# Nanobody mutations against phosphoribosylaminoimidazole synthetase

Target, phosphoribosylaminoimidazole synthetase from Pseudonocardiaceae: MIVRCIFNTGEQIGLLEHGLHFGDQTRFEVKVGTKYPVYGMSMFNRGLTALIRGETERPNWYPIELFEVVDGGLPAKWRFATRDEGESWTQAIWGYPELVDDPGHADALIEREVEALTVFAAQVGARHEEFRGE

Starting nanobody (numbered sequentially along the chain): QVKLQESGGGLVQPGGSLRLSCASSVPISGSTLTGWYRQAPGKQRELVAGILFAGIEIYADSVKGRFTISRDDAKNTVFLQMNSLTTEDTAVYYCNALRSKSKERTNYWGQGTQVTVSS

Here is the predicted structure of the unmutated complex.
């Protein structure tokens, strides 16, 4: 899946009826007009987020409302799982195998743990061989 | 070790406002959740507001529209702006951070700051 950034502030996406809320002063580290490969998706607090390597060159989760889908094709090796683990706000997750099958991997990306970032970097490299975006 | 320190609690009249602050010893952008819980006497601790790692804000229904959570990543500080306070908001307010290390989640808590809404 490849998306194009159309918004990058909380004010631009405003109040969403379907769940995710962001402050007006929130700035997202993605550039309007730029295409990004998506490495995973999450249904989080009844809203959709995409795992993207943004302008900081780090993996982050961004609300799908920042983007339009320009290629809806999913990589063949992606997996899908539901989550219902008490205090988890994640209801579903899909993407590369380690993101889905290793329960601590998503948290380790947030915490910037070297092992998790190395796995993500390998996915970035594999997708660059397949991605022909700008 | 994560250290959290709250400030800004106090006594306020109904309809008044307070701003709570929580200073973190570590970056808050690396937390799965950073936010505020409260506990009134004889009640269970309840989530008031949180900011998730993606900047997603969540609110308890009882405070939505009156309270606003925000953060300053450069100062490792999270804030709770509390407006239109009522006596039902009287509680000890705790800063919380949910962190992960080696795939193990740990909750960190501040010492709490008292908020009292009284005529």
């Amino acid at each position: 899946m490849i998306v194009r950034c159309i918004f990058n502030t909380g004010e631009q996406i405003g109040l969403l009826e379907h769940g995710l809320h962001f402050g007006d002063q929130t700035r997202f580290e993605v550039k309007v007009g730029t295409k990004y490969p998506v490495y995973g998706m999450s249904m989080f607090n009844r809203g959709l987020t995409a795992l993207i390597r943004g302008e900081t060159e780090r993996p982050n989760w961004y609300p799908i409302e920042l983007f339009e889908v320009v290629d809806g094709g999913l990589p063949a090796k992606w997996r899908f799982a539901t989550r219902d683990e008490g205090e988890s706000w994640t209801q579903a997750i899909w993407g590369y195998p380690e993101l889905v099958d290793d329960p601590g991997h998503a948290d380790a990306l947030i915490e910037r743990e070297v092992e998790a970032l190395t796995v993500f970097a390998a996915q970035v490299g594999a997708r660059h061989e397949e991605f022909r975006g700008e | 070790q994560v250290k959290l320190q709250e400030s800004g609690g106090g006594l306020v009249q109904p309809g008044g406002s307070l701003r709570l602050s929580c200073a973190s010893s570590v970056p808050i952008s690396g937390s799965t959740l950073t936010g505020w819980y409260r506990q009134a006497p004889g009640k269970q601790r309840e989530l008031v507001a949180g900011i998730l790692f993606a900047g997603i804000e969540i609110y308890a229904d009882s405070v939505k529209g009156r309270f606003t959570i925000s953060r300053d990543d450069a100062k490792n500080t999270v804030f709770l702006q509390m407006n239109s306070l009522t006596t039902e908001d009287t509680a000890v307010y705790y800063c919380n951070a949910l962190r992960s290390k080696s795939k193990e989640r740990t909750n960190y808590w501040g010492q709490g700051t008292q908020v009292t809404v009284s005529s």

Every structure and binding outcome here comes from computation rather than experiment.

## Trial 1: Glutamate in place of Ser29

Glutamate in place of Ser29, in the binder's CDR1, is predicted to stabilize the complex. Neither side chain keeps a lasting contact with the target, so the contacts do not explain the gain. Glu29 joins the parent sequence, on which the next mutation is made.

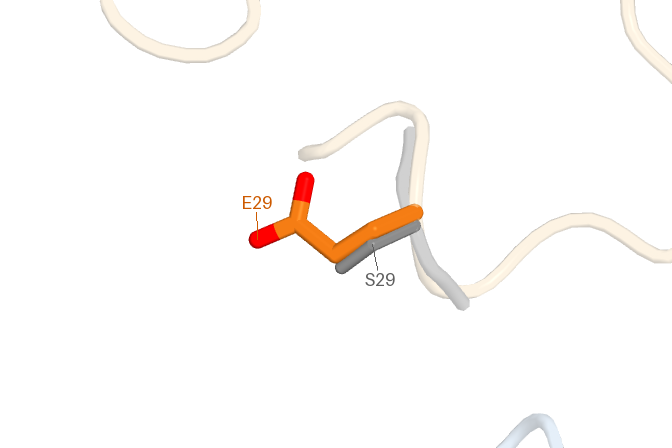
Glutamate (orange) in place of Ser29 (gray), with no target residue (blue in these close-ups) near enough to draw. Throughout, dashed lines are the polar contacts of just the one model drawn; the discussion ignores those that don't recur across predictions.

## Trial 2: Aspartate in place of Gly55

With aspartate in place of Gly55 in CDR2, predicted binding is weaker. The glycine grazes target His21 and Phe22, and the aspartate only brushes Phe22, Thr26 and Phe28. A carboxylate probably sits poorly beside these rings, or the loop may need glycine's backbone freedom. Gly55 stays.

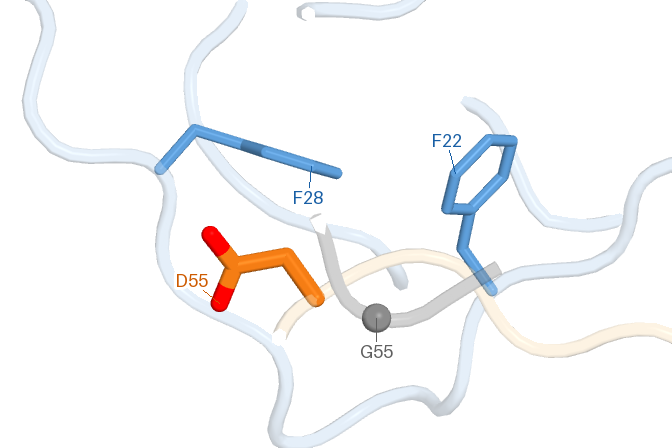
Aspartate in place of Gly55, with target Phe22 and Phe28.

## Trial 3: Leucine in place of Thr32

Leucine in place of Thr32 in CDR1 comes out ahead in the prediction. Threonine hardly reaches Asp107 and Ile110 on a target helix, whereas leucine rests against both, and binder Ala54 now meets target Trp61. The longer, nonpolar side chain seems to fill a gap beside Ile110. Leu32 is carried forward.

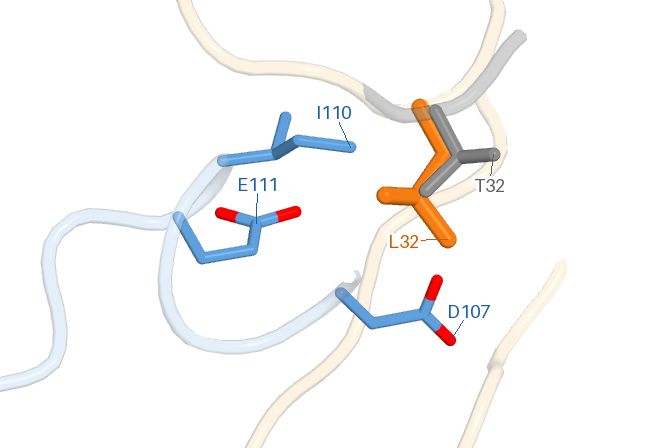
Leucine in place of Thr32, with target Asp107, Ile110 and Glu111.

## Trial 4: Aspartate in place of Gly30

Aspartate in place of Gly30 in CDR1 leaves computed binding about the same. The glycine skims target Ile110 and Glu111, and the aspartate adds only glancing contact with Arg58 and Arg112. Opposite charges are nearby, but no salt bridge forms. The parent sequence keeps Gly30.

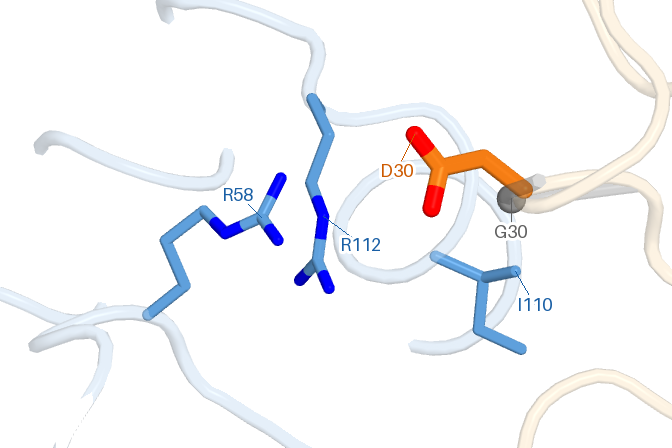
Aspartate in place of Gly30, with target Arg58, Ile110 and Arg112.

## Trial 5: Threonine in place of Ser31, tyrosine in place of Arg99

With threonine in place of Ser31 in CDR1 and tyrosine in place of Arg99 in CDR3, computed binding goes down sharply. Binder position 31 is marginal to the interface either way, but Arg99 forms a salt bridge with target Glu111, and tyrosine finds no lasting partner. Binder Leu52, Phe53 and Ala54 also lose touch with target Trp89, Phe44 and Trp61, respectively. The missing charge is the likeliest cause, though the mutations are not tested separately. Both are dropped.

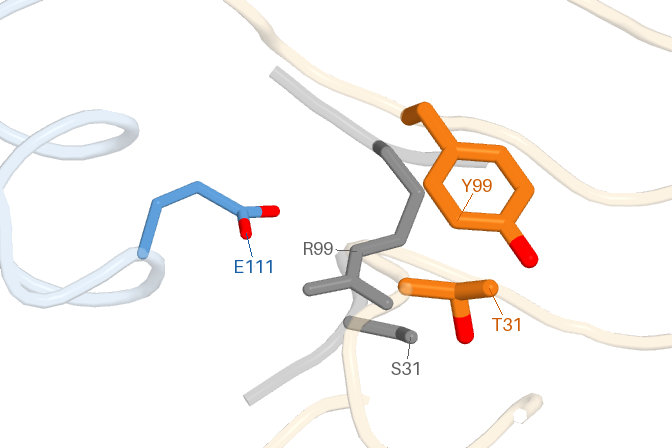
Threonine in place of Ser31 and tyrosine in place of Arg99, with target Glu111.

## Trial 6: Leucine in place of Gly55

Leucine in place of Gly55 is predicted to destabilize the complex greatly. Where glycine skirts target His21 and Phe22, leucine lies against Phe28 and Tyr62, and the binder shifts. Its Glu29 pairs with target Arg112, its Ile56 meets Pro63 and its Lys64 meets His21. However, Ile56 leaves target Leu20 and Phe44, and Ala54 leaves Trp61. The side chain appears to find room only by unseating CDR2, and it is not kept.

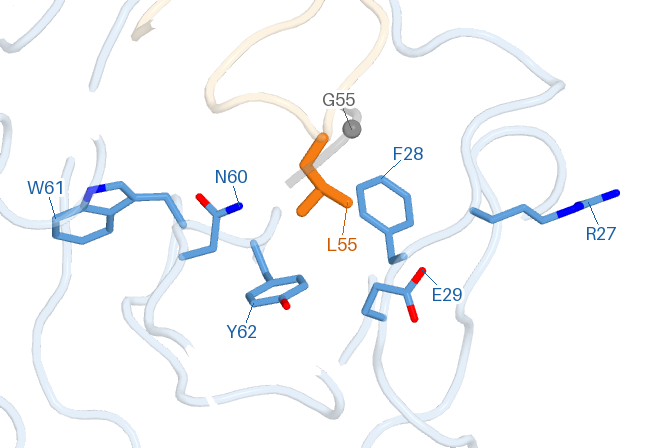
Leucine in place of Gly55, with the old binder laid onto the new pose near target Phe28, Trp61 and Tyr62.

## Trial 7: Threonine in place of Ser100

For threonine in place of Ser100 in CDR3, the predicted effect is strongly negative. Both residues sit against target Asp107 and hydrogen-bond to Glu111 through the backbone, and threonine even adds packing with Glu111. The contacts do not account for the loss, although a branched side chain might strain the loop this close to the helix. Ser100 remains.

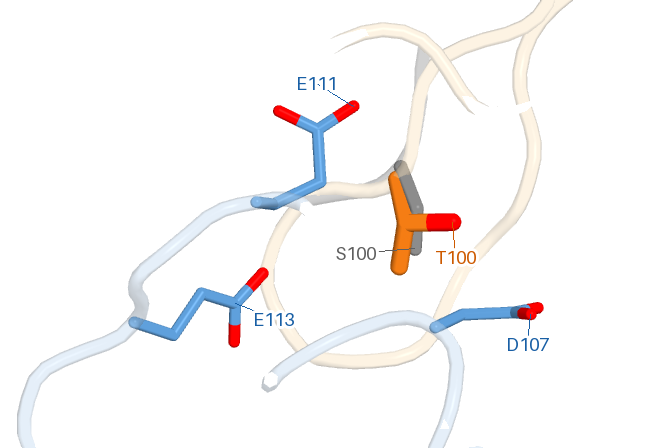
Threonine in place of Ser100, with target Asp107, Glu111 and Glu113.

## Trial 8: Tryptophan in place of Gly30, lysine in place of Ser100

Tryptophan in place of Gly30, together with lysine in place of Ser100, comes out far behind in the prediction. The parent sequence has small residues here, both near target Glu111. The variant cannot be placed reliably on the target, so its contacts are unknown. Crowding at either position is plausible, and neither mutation is retained.

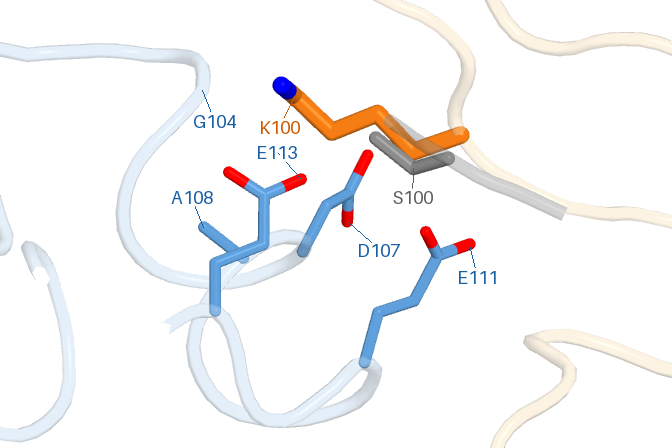
Lysine in place of Ser100, with target Asp107, Glu111 and Glu113.

## Trial 9: Isoleucine in place of Leu33, leucine in place of Arg99

Predicted binding is much weaker with isoleucine in place of Leu33 in CDR1 and leucine in place of Arg99. Isoleucine only grazes target Trp89, which Leu33 packs against, and Leu99 cannot form the salt bridge with target Glu111. Binder Leu52, Ala54 and Ile56 also part from target Trp89, Trp61 and Phe44, respectively. As in trial 5, a large loss accompanies removal of the charge at 99, but the second mutation may share the blame. The pair is discarded.

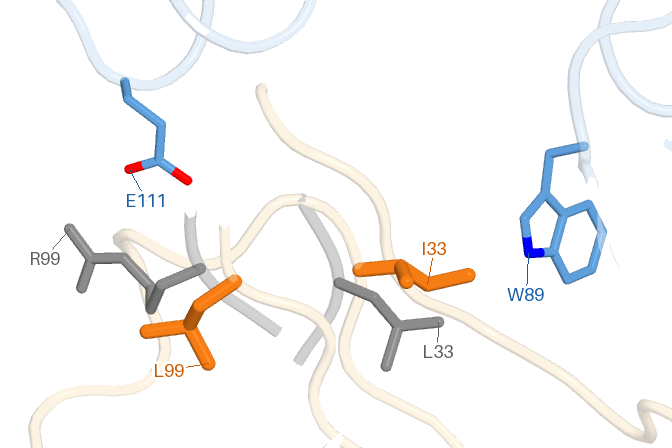
Isoleucine in place of Leu33 and leucine in place of Arg99, with target Trp89 and Glu111.

## Trial 10: Histidine in place of Lys103

Histidine in place of Lys103 in CDR3 makes computed binding go down. Both residues lie against Gly104 in a target loop, but lysine's salt bridge with target Asp102 becomes a hydrogen bond and packing. A mostly neutral imidazole is probably a poorer partner for that carboxylate, and Lys103 stays.

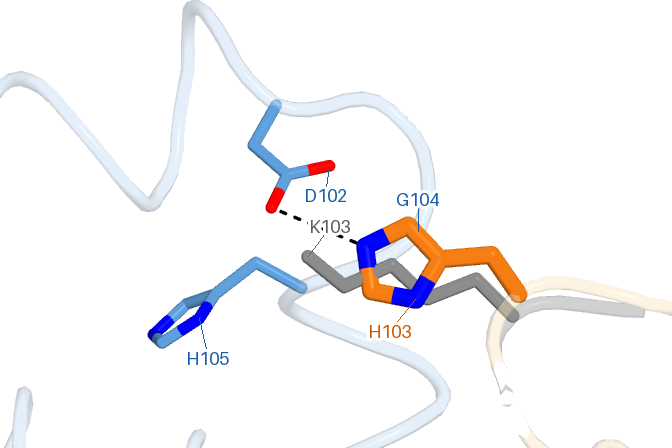
Histidine in place of Lys103, with target Asp102, Gly104 and His105.

## Trial 11: Leucine in place of Ile56, phenylalanine in place of Ile58

Leucine in place of Ile56 and phenylalanine in place of Ile58, both in CDR2, have a negative predicted effect. Leu56 preserves the contacts with target Leu20, Phe22 and Phe44. Phe58, however, gives up target Trp89 and only brushes Asn45, while binder Leu52 loses Trp89 and Ala54 loses Trp61. This suggests a poor fit for the ring at 58, without clearing Leu56. Both isoleucines remain.

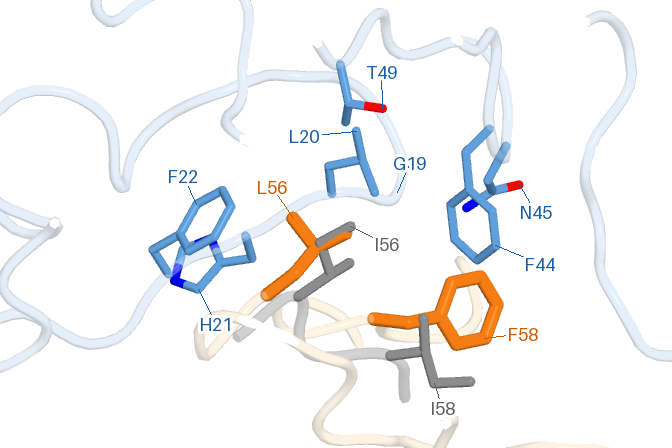
Leucine in place of Ile56 and phenylalanine in place of Ile58, with target Leu20, Phe22, Phe44 and Asn45.

## Trial 12: Aspartate in place of Leu52

Aspartate in place of Leu52 in CDR2 is predicted to destabilize the complex. Leucine spans target Phe44 and Trp89, while aspartate reaches only Phe44. Binder Glu57 picks up target Phe22, but Ile56 loses Phe44 and Ile58 loses Trp89. A short, charged side chain likely loosens this hydrophobic cluster, and the mutation is set aside.

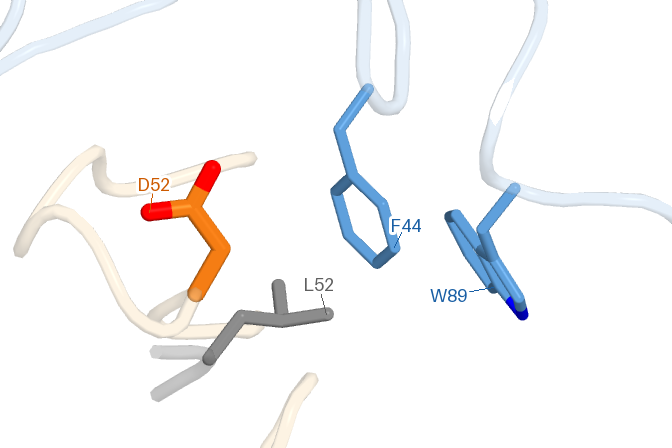
Aspartate in place of Leu52, with target Phe44 and Trp89.

## Trial 13: Histidine in place of Tyr59

Histidine in place of Tyr59 in CDR2 comes out about level in the prediction. Tyrosine only skims target His21, and histidine has no persistent contact, so there seems little to lose here. The parent sequence is unchanged.

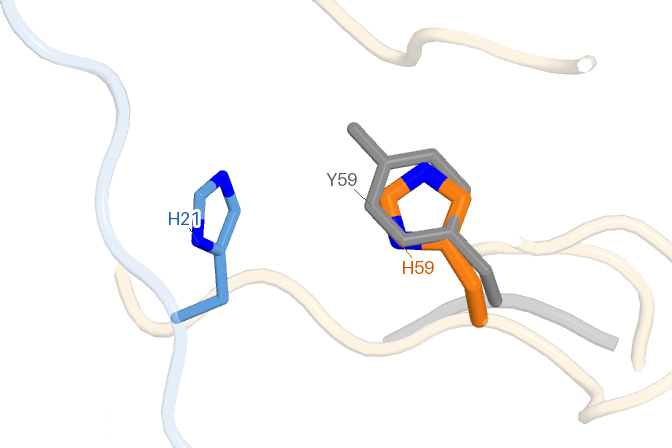
Histidine in place of Tyr59, with target His21.

## Trial 14: Serine in place of Glu57

With serine in place of Glu57 in CDR2, predicted binding is weaker. The backbone hydrogen bond and packing with target His21 survive, but the side-chain hydrogen bonds to His21 and the Gly23 backbone disappear. Binder Leu52, Phe53 and Ala54 again lose target Trp89, Phe44 and Trp61. Serine is presumably too short to tie down this target loop, so Glu57 is kept.

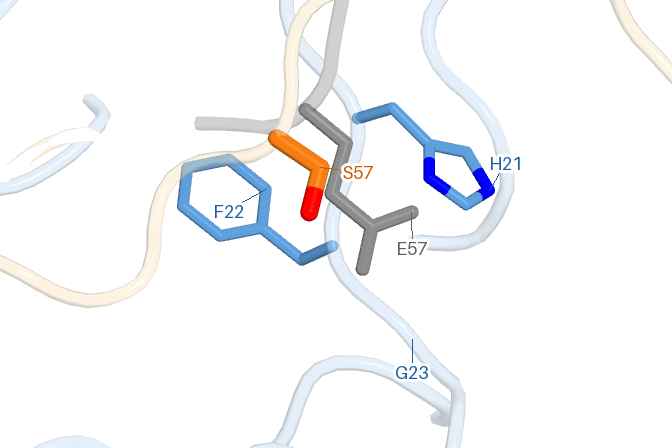
Serine in place of Glu57, with target His21, Phe22 and Gly23.

## Trial 15: Phenylalanine in place of Leu52, lysine in place of Arg99

With phenylalanine in place of Leu52 and lysine in place of Arg99, computed binding goes up. Phe52 still spans target Phe44 and Trp89, Lys99 retains the salt bridge with target Glu111, and binder Ile58 gains contact with target Asn45. The larger ring may fill the aromatic patch more completely, but neither mutation can be credited alone. Both enter the parent sequence.

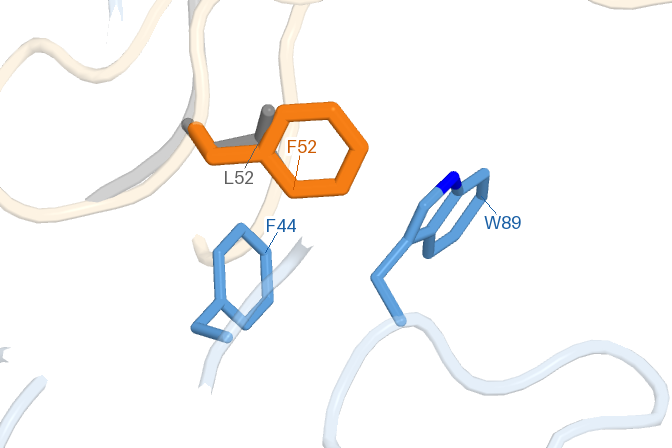
Phenylalanine in place of Leu52, with target Phe44 and Trp89.

## Trial 16: Leucine in place of Gly55

Leucine in place of Gly55, now alongside Phe52 and Lys99, has a strongly negative predicted effect. It again trades glycine's light contact with target His21 and Phe22 for packing against Phe28 and Tyr62. Binder Glu29, Glu57 and Ile58 find new partners in target Arg58, Thr26 and Leu20, respectively. Meanwhile, Glu57 stops packing against His21, Ile58 leaves Trp89, and Ser102 loses its backbone hydrogen bond to target Glu113. The new contacts apparently cannot repay the disruption, and Gly55 stays.

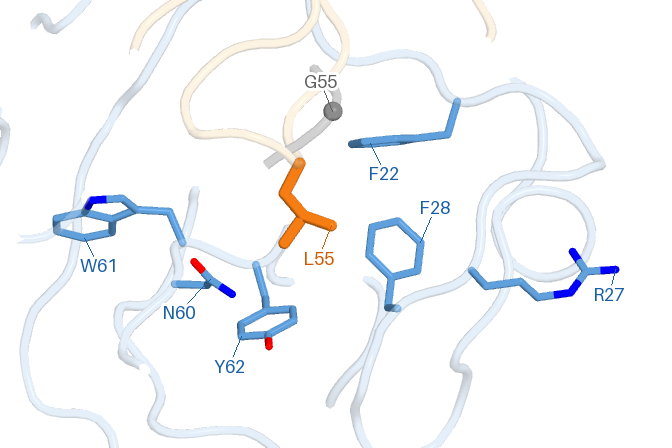
Leucine in place of Gly55, with target Phe22, Phe28, Trp61 and Tyr62.

## The final design and what the target wants

The best design comes from trial 15 and carries Glu29, Leu32, Phe52 and Lys99. Its predicted binding is far stronger than that of the starting nanobody, and its interface is modelled with confidence.

Final nanobody: QVKLQESGGGLVQPGGSLRLSCASSVPIEGSLLTGWYRQAPGKQRELVAGIFFAGIEIYADSVKGRFTISRDDAKNTVFLQMNSLTTEDTAVYYCNALKSKSKERTNYWGQGTQVTVSS

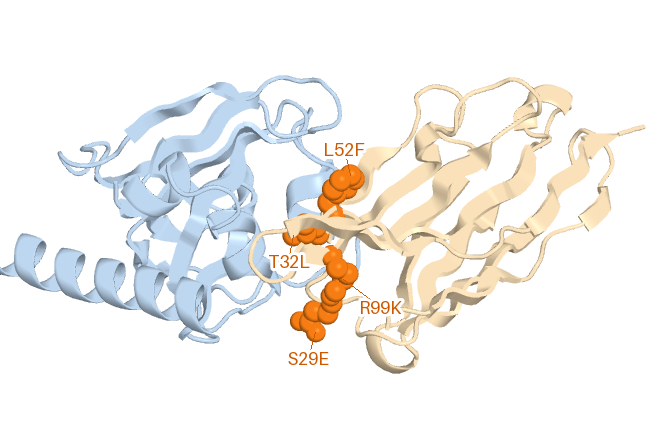
The whole final complex, with the target in pale blue, the binder in pale orange and the side chains that differ from the start as orange spheres.

The predictions favor hydrophobic side chains over the target's aromatic surface. Binder Leu47, Phe52 and Ile58 cover Trp89, Phe53 and Ala54 meet Trp61, and Ile56 sits against Leu20, Phe22 and Phe44. Binder Leu32 and Phe53 share target Ile110. At the edge of this surface, binder Glu57 provides a long polar side chain that reaches the target's His21 to Gly23 loop.

Against the target's acidic stretch, the predictions favor positive charges in CDR3: Lys99 for Glu111, Lys103 for Asp102, and Arg105, never varied here, for Asp107. Binder Ser100 and Ser102 add backbone hydrogen bonds to target Glu111 and Glu113. Binder Glu29 is also favored, for no evident structural reason.

The changes to avoid in the binder, on these predictions, are replacing Gly55, enlarging Ser100, putting an acid at 52, shortening Glu57, and removing the charge at 103 or, probably, at 99. New contacts are no guarantee of stronger predicted binding, especially when they displace existing ones.